User: The target is a bacterial DUF2007 domain-containing protein: MELVTIFRAFNAVEAQLVRSRLDAANFHAVVTHELSALSMDGYALAVGGILVQVPAEEASEAKEFLKASDEPQA

The starting antibody Fv, numbered sequentially along each chain, is: VH: QVQLVQSGAEVKKPGASVKVSCKAFGYTFTDGVIHWVRQAPGQGLEWVGWINPNTGYTQYAQKFQGRVTMTRDTSISTAYMELSRLRSDDTAVYYCARFPRKKHGRDIWGQGTMVTVSS VL: DIQMTQSPSSVSASVGDRVTIACRASESVSNYLNWYQQRPGKAPQLLIYAATNLESGVPSRFSGSGSGTDFTLTINSLQPEDFATYYCQQVLQLPLTFGGGTKLEIK

Every structure and effect here is a computed prediction, with no laboratory measurement behind it.

Say we engineer VL L92F/L94I into the binder. Gain, loss, or no real change in binding?

Reply: A predicted loss. In CDR-L3, VL Leu92 rests against the target's Phe65, Ala68 and Ser69, and VL Leu94 against its Ala24. Both replacements stay hydrophobic, so shape may be the problem, but the mutant has no reliable pose and neither mutation can be singled out.

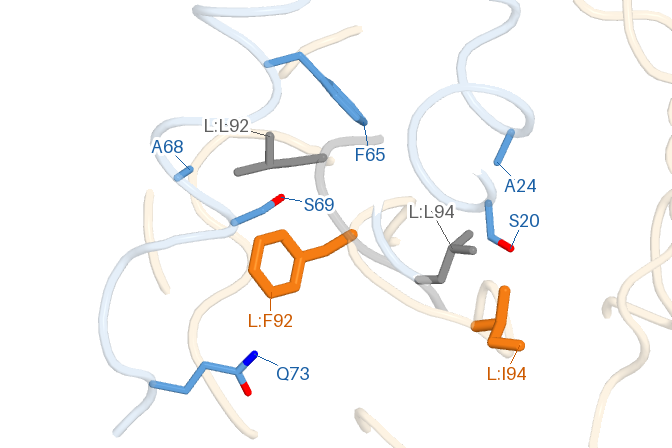
VL L92F/L94I near target Ala24, Phe65, Ala68 and Ser69, with old side chains gray, new ones orange and target residues blue. These views use one predicted model apiece and draw its polar contacts as dashes; a bond that most other predictions lack is treated as absent in the text.

User: Does VL S30G make the association less stable?

Reply: Yes, it is predicted to become less stable. VL Ser30 in CDR-L1 only grazes target Ala68. Glycine may loosen the loop, though its placement is uncertain.

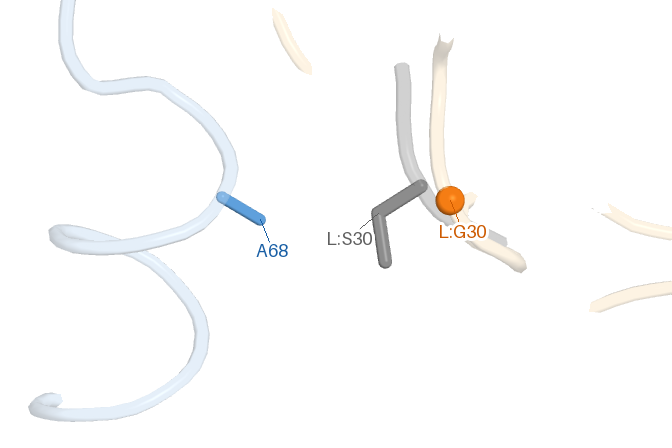
VL S30G beside target Ala68.

User: Tell me if VL S30M compromises binding.

Reply: Yes, predicted binding is compromised. Methionine puts a long, nonpolar chain where serine brushes target Ala68, and its contacts are unresolved. Since both shrinking and enlarging this residue hurt, serine's size or hydroxyl may suit the loop.

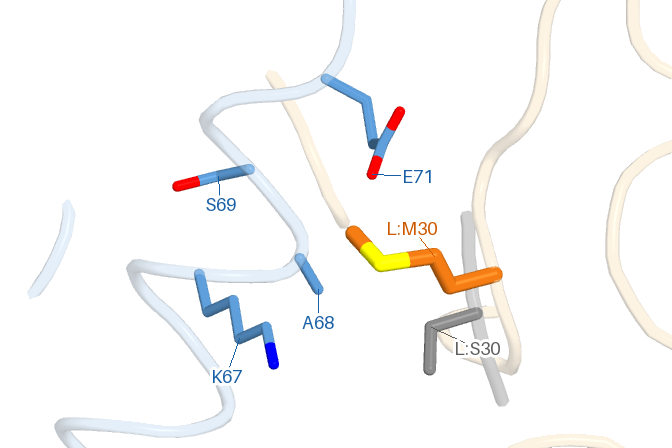
VL S30M overlaid on the parent pose near target Lys67, Ala68 and Ser69.

User: If we introduce VH Y57V, should we expect the binder to improve?

Reply: No, expect no meaningful change. VH Tyr57 in CDR-H2 lies against target Ser20, while the shorter valine makes no lasting contact. That packing appears dispensable, but the parent sequence keeps tyrosine.

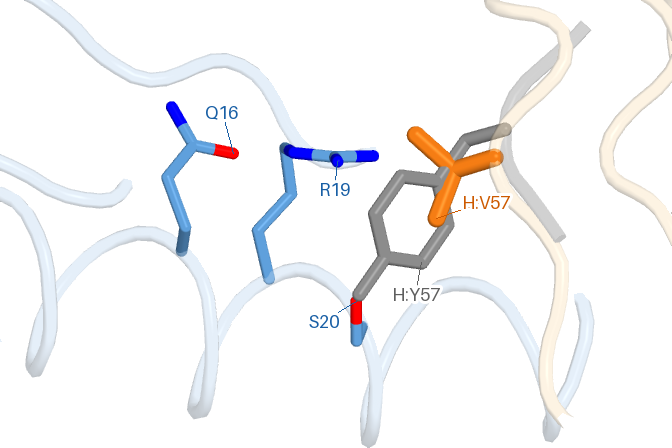
VH Y57V near target Gln16, Arg19 and Ser20.

User: Is VL L94Y harmful or helpful to the complex?

Reply: Harmful, by prediction. VL Leu94 meets Ala24 on a target helix. Such a small side chain brings the helix close, perhaps leaving too little room for tyrosine, although the mutant's pose is too uncertain to confirm crowding.

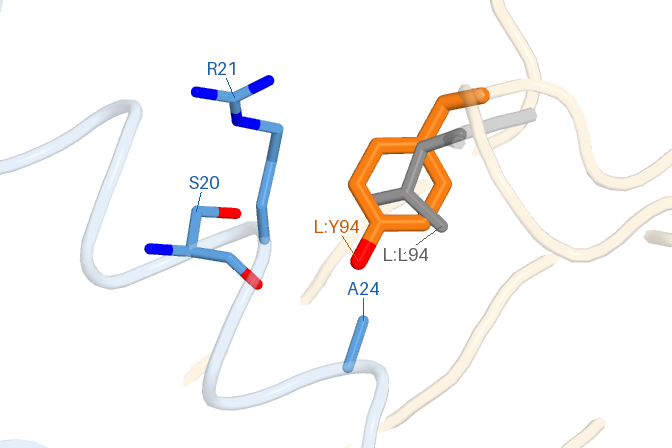
VL L94Y overlaid on the parent pose near target Ser20, Arg21 and Ala24.

User: State whether VH T55S is favourable or unfavourable for binding.

Reply: Neither; the prediction looks neutral. VH Thr55 only skims target Arg19, so its methyl group probably contributes little. Serine's contacts are unclear, and threonine stays.

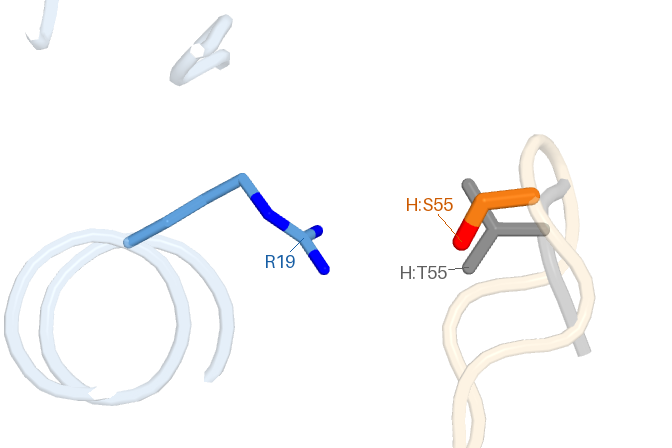
VH T55S beside target Arg19.

User: Say we make VH Y57N/F99Y. Gain, loss, or no real change?

Reply: A computed loss. In the parent sequence, VH Tyr57 touches target Ser20, and VH Phe99 in CDR-H3 makes a backbone hydrogen bond to target Asn26. Valine's tolerance at VH position 57 casts suspicion on F99Y, but asparagine could behave differently, and no dependable structure settles it.

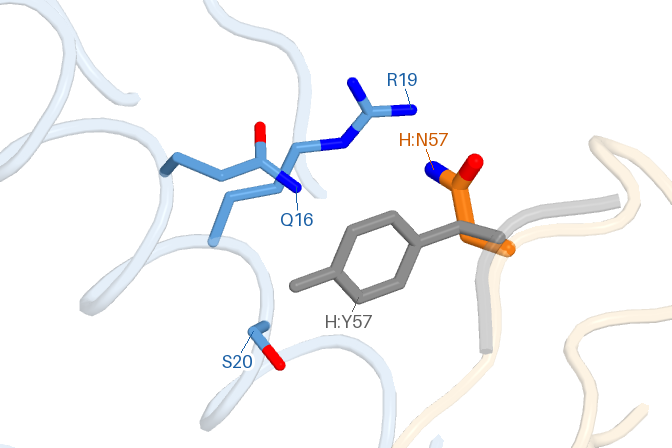
VH Y57N overlaid on the parent pose near target Gln16, Arg19 and Ser20.

User: Does VL S30T/Y32F destabilize the association?

Reply: Yes, modelled stability falls. VL Tyr32 leans on target Phe65 and hydrogen-bonds to its backbone, and phenylalanine lacks the hydroxyl for that bond. However, the new contacts are unknown, and both other replacements of VL Ser30, beside target Ala68, also hurt, so either mutation could be responsible.

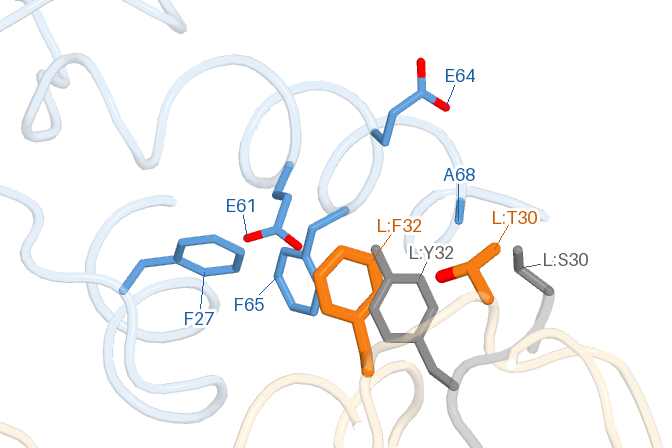
VL S30T/Y32F near target Glu64, Phe65 and Ala68.

User: Tell me if VH Y57S/VL L92H compromises binding.

Reply: Yes, binding is expected to suffer. Serine removes the ring that meets target Ser20, while histidine brings polarity to the largely nonpolar patch at target Phe65 and Ala68. The latter seems the likelier cost, but neither mutation is isolated or reliably placed.

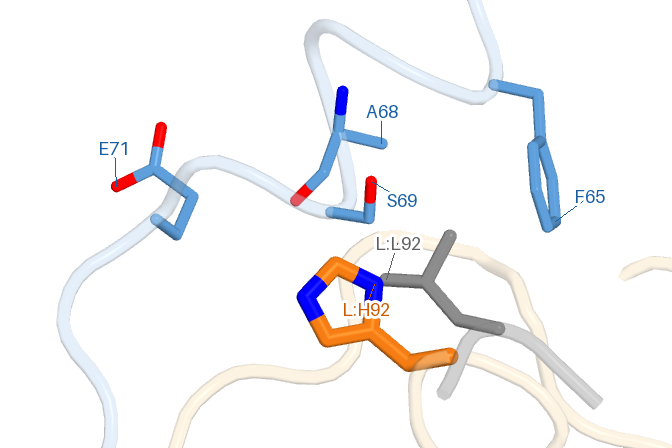
VL L92H overlaid on the parent pose near target Phe65, Ala68 and Ser69.

User: With VL E27W/L94Y, should we expect improvement?

Reply: No, expect a decline. VL Glu27 lies against target Gln73, and VL Leu94 against target Ala24. Where the new rings settle is unclear. L94Y is already unfavourable alone, and tryptophan does not rescue it.

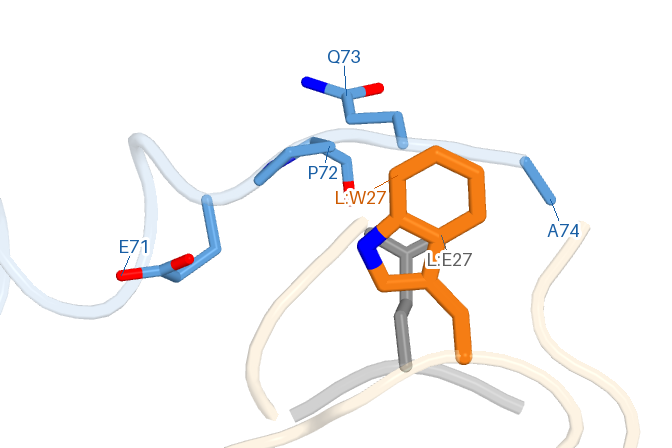
VL E27W overlaid on the parent pose near target Glu71, Pro72 and Gln73.

User: Is VH F99S harmful or helpful?

Reply: It is predicted to be harmful. VH Phe99 bonds to target Asn26 through its backbone, which serine could also do. The ring may therefore help support CDR-H3, though there is no trustworthy mutant structure to check.

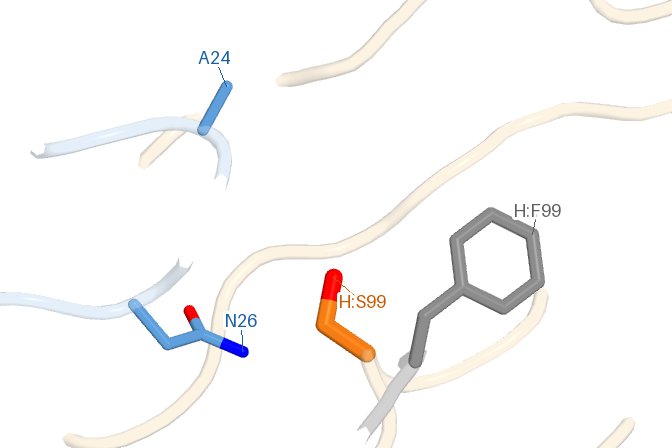
VH F99S overlaid on the parent pose near target Ala24 and Asn26.

User: Is VH F99L favourable or unfavourable for binding?

Reply: Unfavourable in the prediction. Leucine keeps the hydrophobic character, but whether the bond to target Asn26 survives is unknown. Together with the serine and tyrosine mutants, this suggests a preference for phenylalanine's flat, wholly nonpolar ring.

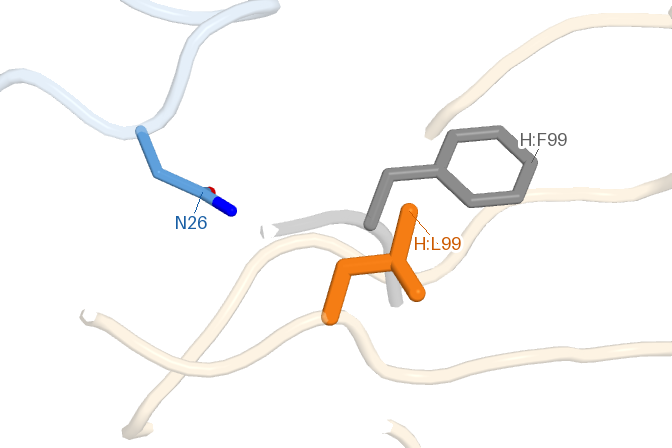
VH F99L overlaid on the parent pose beside target Asn26.

User: Say we engineer in VL Q93S. Gain, loss, or no real change?

Reply: No real change is predicted. VL Gln93 makes only glancing contact with target Ser69, Glu71 and Gln73, so shortening it probably sacrifices little. Serine's position is uncertain, and the parent sequence remains the starting one.

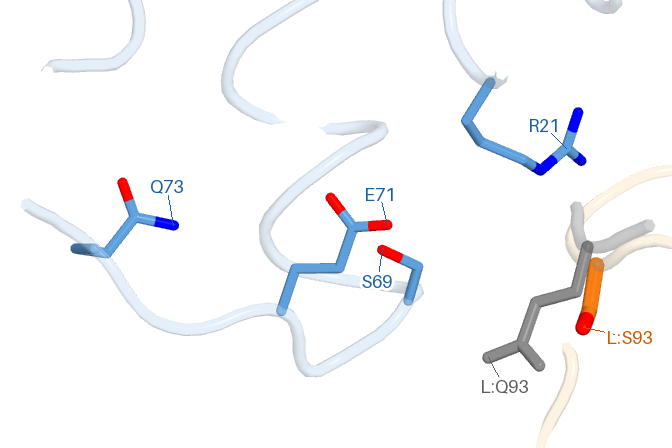
VL Q93S near target Arg21, Ser69, Glu71 and Gln73.

User: Does VL E27H make the association less stable?

Reply: No, it is predicted to become more stable, and E27H enters the parent sequence. Histidine gives up glutamate's contact with target Gln73 without finding a steady partner, while VH His35 gains packing against target Ala24. Removing a negative charge near target Glu71 might help, but the contacts offer no clear explanation.

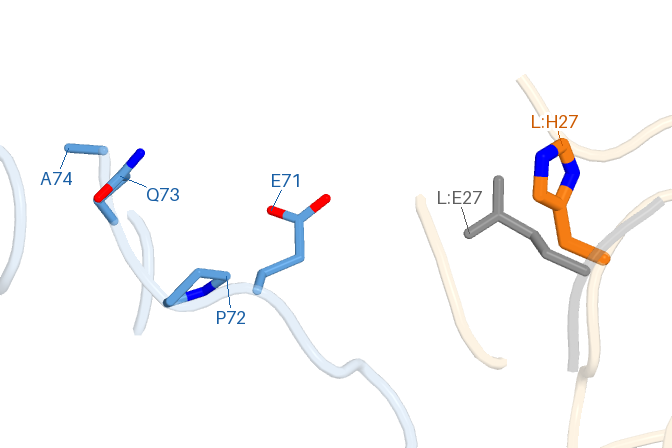
VL E27H near target Glu71, Pro72, Gln73 and Ala74.

User: Tell me if VH P100I compromises binding.

Reply: Yes, predicted binding is severely compromised. VH Pro100 has no persistent target contact and isoleucine cannot be placed reliably, so contacts do not explain the drop. In this parent sequence, proline's rigidity may position its neighbours, VH Phe99 and Arg101, against target Asn26.

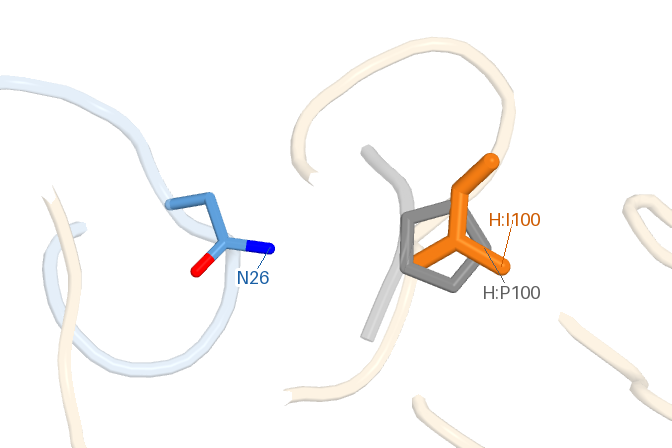
VH P100I beside target Asn26.

User: If we introduce VH R106F/VL N31K, should we expect improvement?

Reply: Yes, a large improvement is expected, and both mutations join the parent sequence. VL Asn31 has no steady target partner, whereas the longer, positive lysine forms a salt bridge with target Glu64. Neither arginine nor phenylalanine at VH position 106 holds a target contact, but an indirect effect is possible, so the credit belongs to the pair.

Elsewhere, VH Asp31 trades its hydrogen bonds to target His28 for a backbone bond to target Asn26. VH Val33 shifts its packing from target Ala24 to Asn26, and VH Asn52 gains packing against target Asp23.

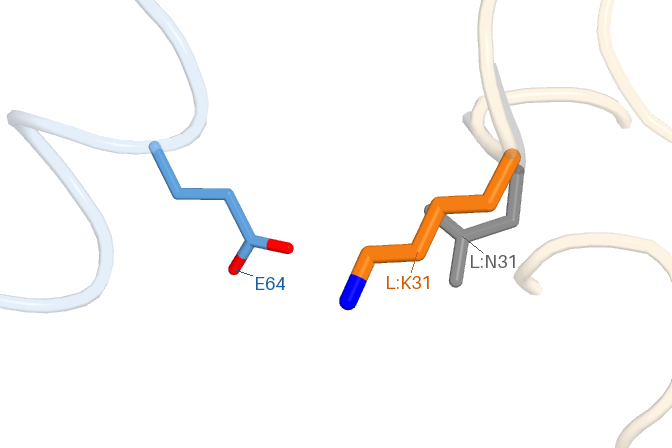
VL N31K beside target Glu64.

User: On this parent sequence, is VH P100I favourable or unfavourable?

Reply: Favourable, by prediction, and it is kept. Proline here grazes target Asn26, and isoleucine lightly touches target Ala25 as well. VH Arg101 gains a backbone hydrogen bond to target Asn26 and packing against target Glu61. Meanwhile, VH Asp31 and Val33 lose their backbone bonds to target Asn26, and VH His104 leaves target Phe27.

The same mutation is very damaging before VH R106F/VL N31K, so that pair may change which shapes CDR-H3 can usefully adopt.

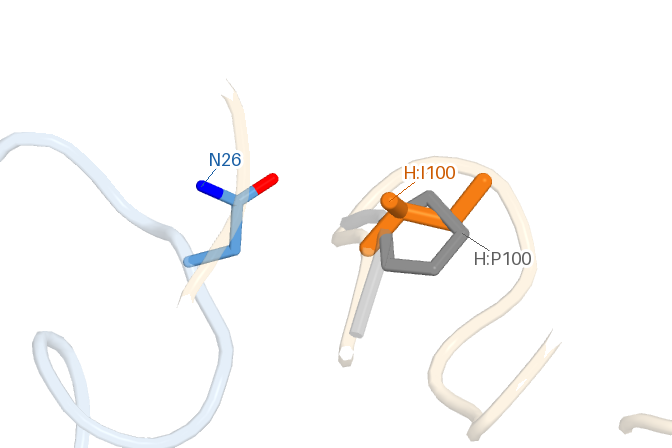
VH P100I with target Asn26.

User: Which design ranks highest overall?

Reply: The one carrying VH P100I/R106F and VL E27H/N31K, which has a confidently modelled interface and is predicted to bind far better than the start: VH: QVQLVQSGAEVKKPGASVKVSCKAFGYTFTDGVIHWVRQAPGQGLEWVGWINPNTGYTQYAQKFQGRVTMTRDTSISTAYMELSRLRSDDTAVYYCARFIRKKHGFDIWGQGTMVTVSS VL: DIQMTQSPSSVSASVGDRVTIACRASHSVSKYLNWYQQRPGKAPQLLIYAATNLESGVPSRFSGSGSGTDFTLTINSLQPEDFATYYCQQVLQLPLTFGGGTKLEIK

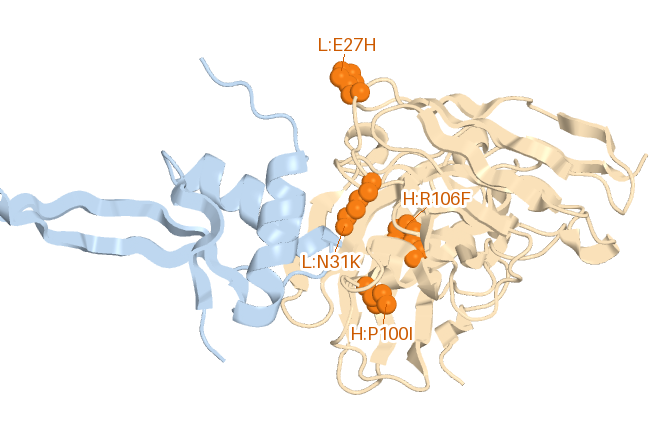
The final complex, with the target pale blue, the binder pale orange and side chains that differ from the start as orange spheres.

User: What does this target want from a binder?

Reply: The predictions favour positive side chains facing its acidic helix: VH Arg101 pairs with target Glu58 and Glu61, and VL Lys31 with target Glu64. Beside them, target Phe65 and Ala68 suit a hydrogen-bonding aromatic, VL Tyr32, and an aliphatic residue, VL Leu92.

Along target Ser20 to Asn26, the modelled packing comes largely from hydrophobic VH Val33, Trp50 and Phe99 and VL Leu94. Polar VH His35, Asn52 and Gln59 hydrogen-bond to the target's Ala24 backbone, Asp23 and Ser20, respectively. Histidine is preferred to glutamate at VL position 27, while VH Thr55, VH Tyr57 and VL Gln93 each tolerate a smaller residue.

The predictions discourage replacing VH Phe99 or VL Ser30 and putting tyrosine at VL position 94. Changes to VL Tyr32 and Leu92 also look risky, though that evidence comes only from double mutants. Isoleucine at VH position 100 is favoured only with VH R106F/VL N31K already present.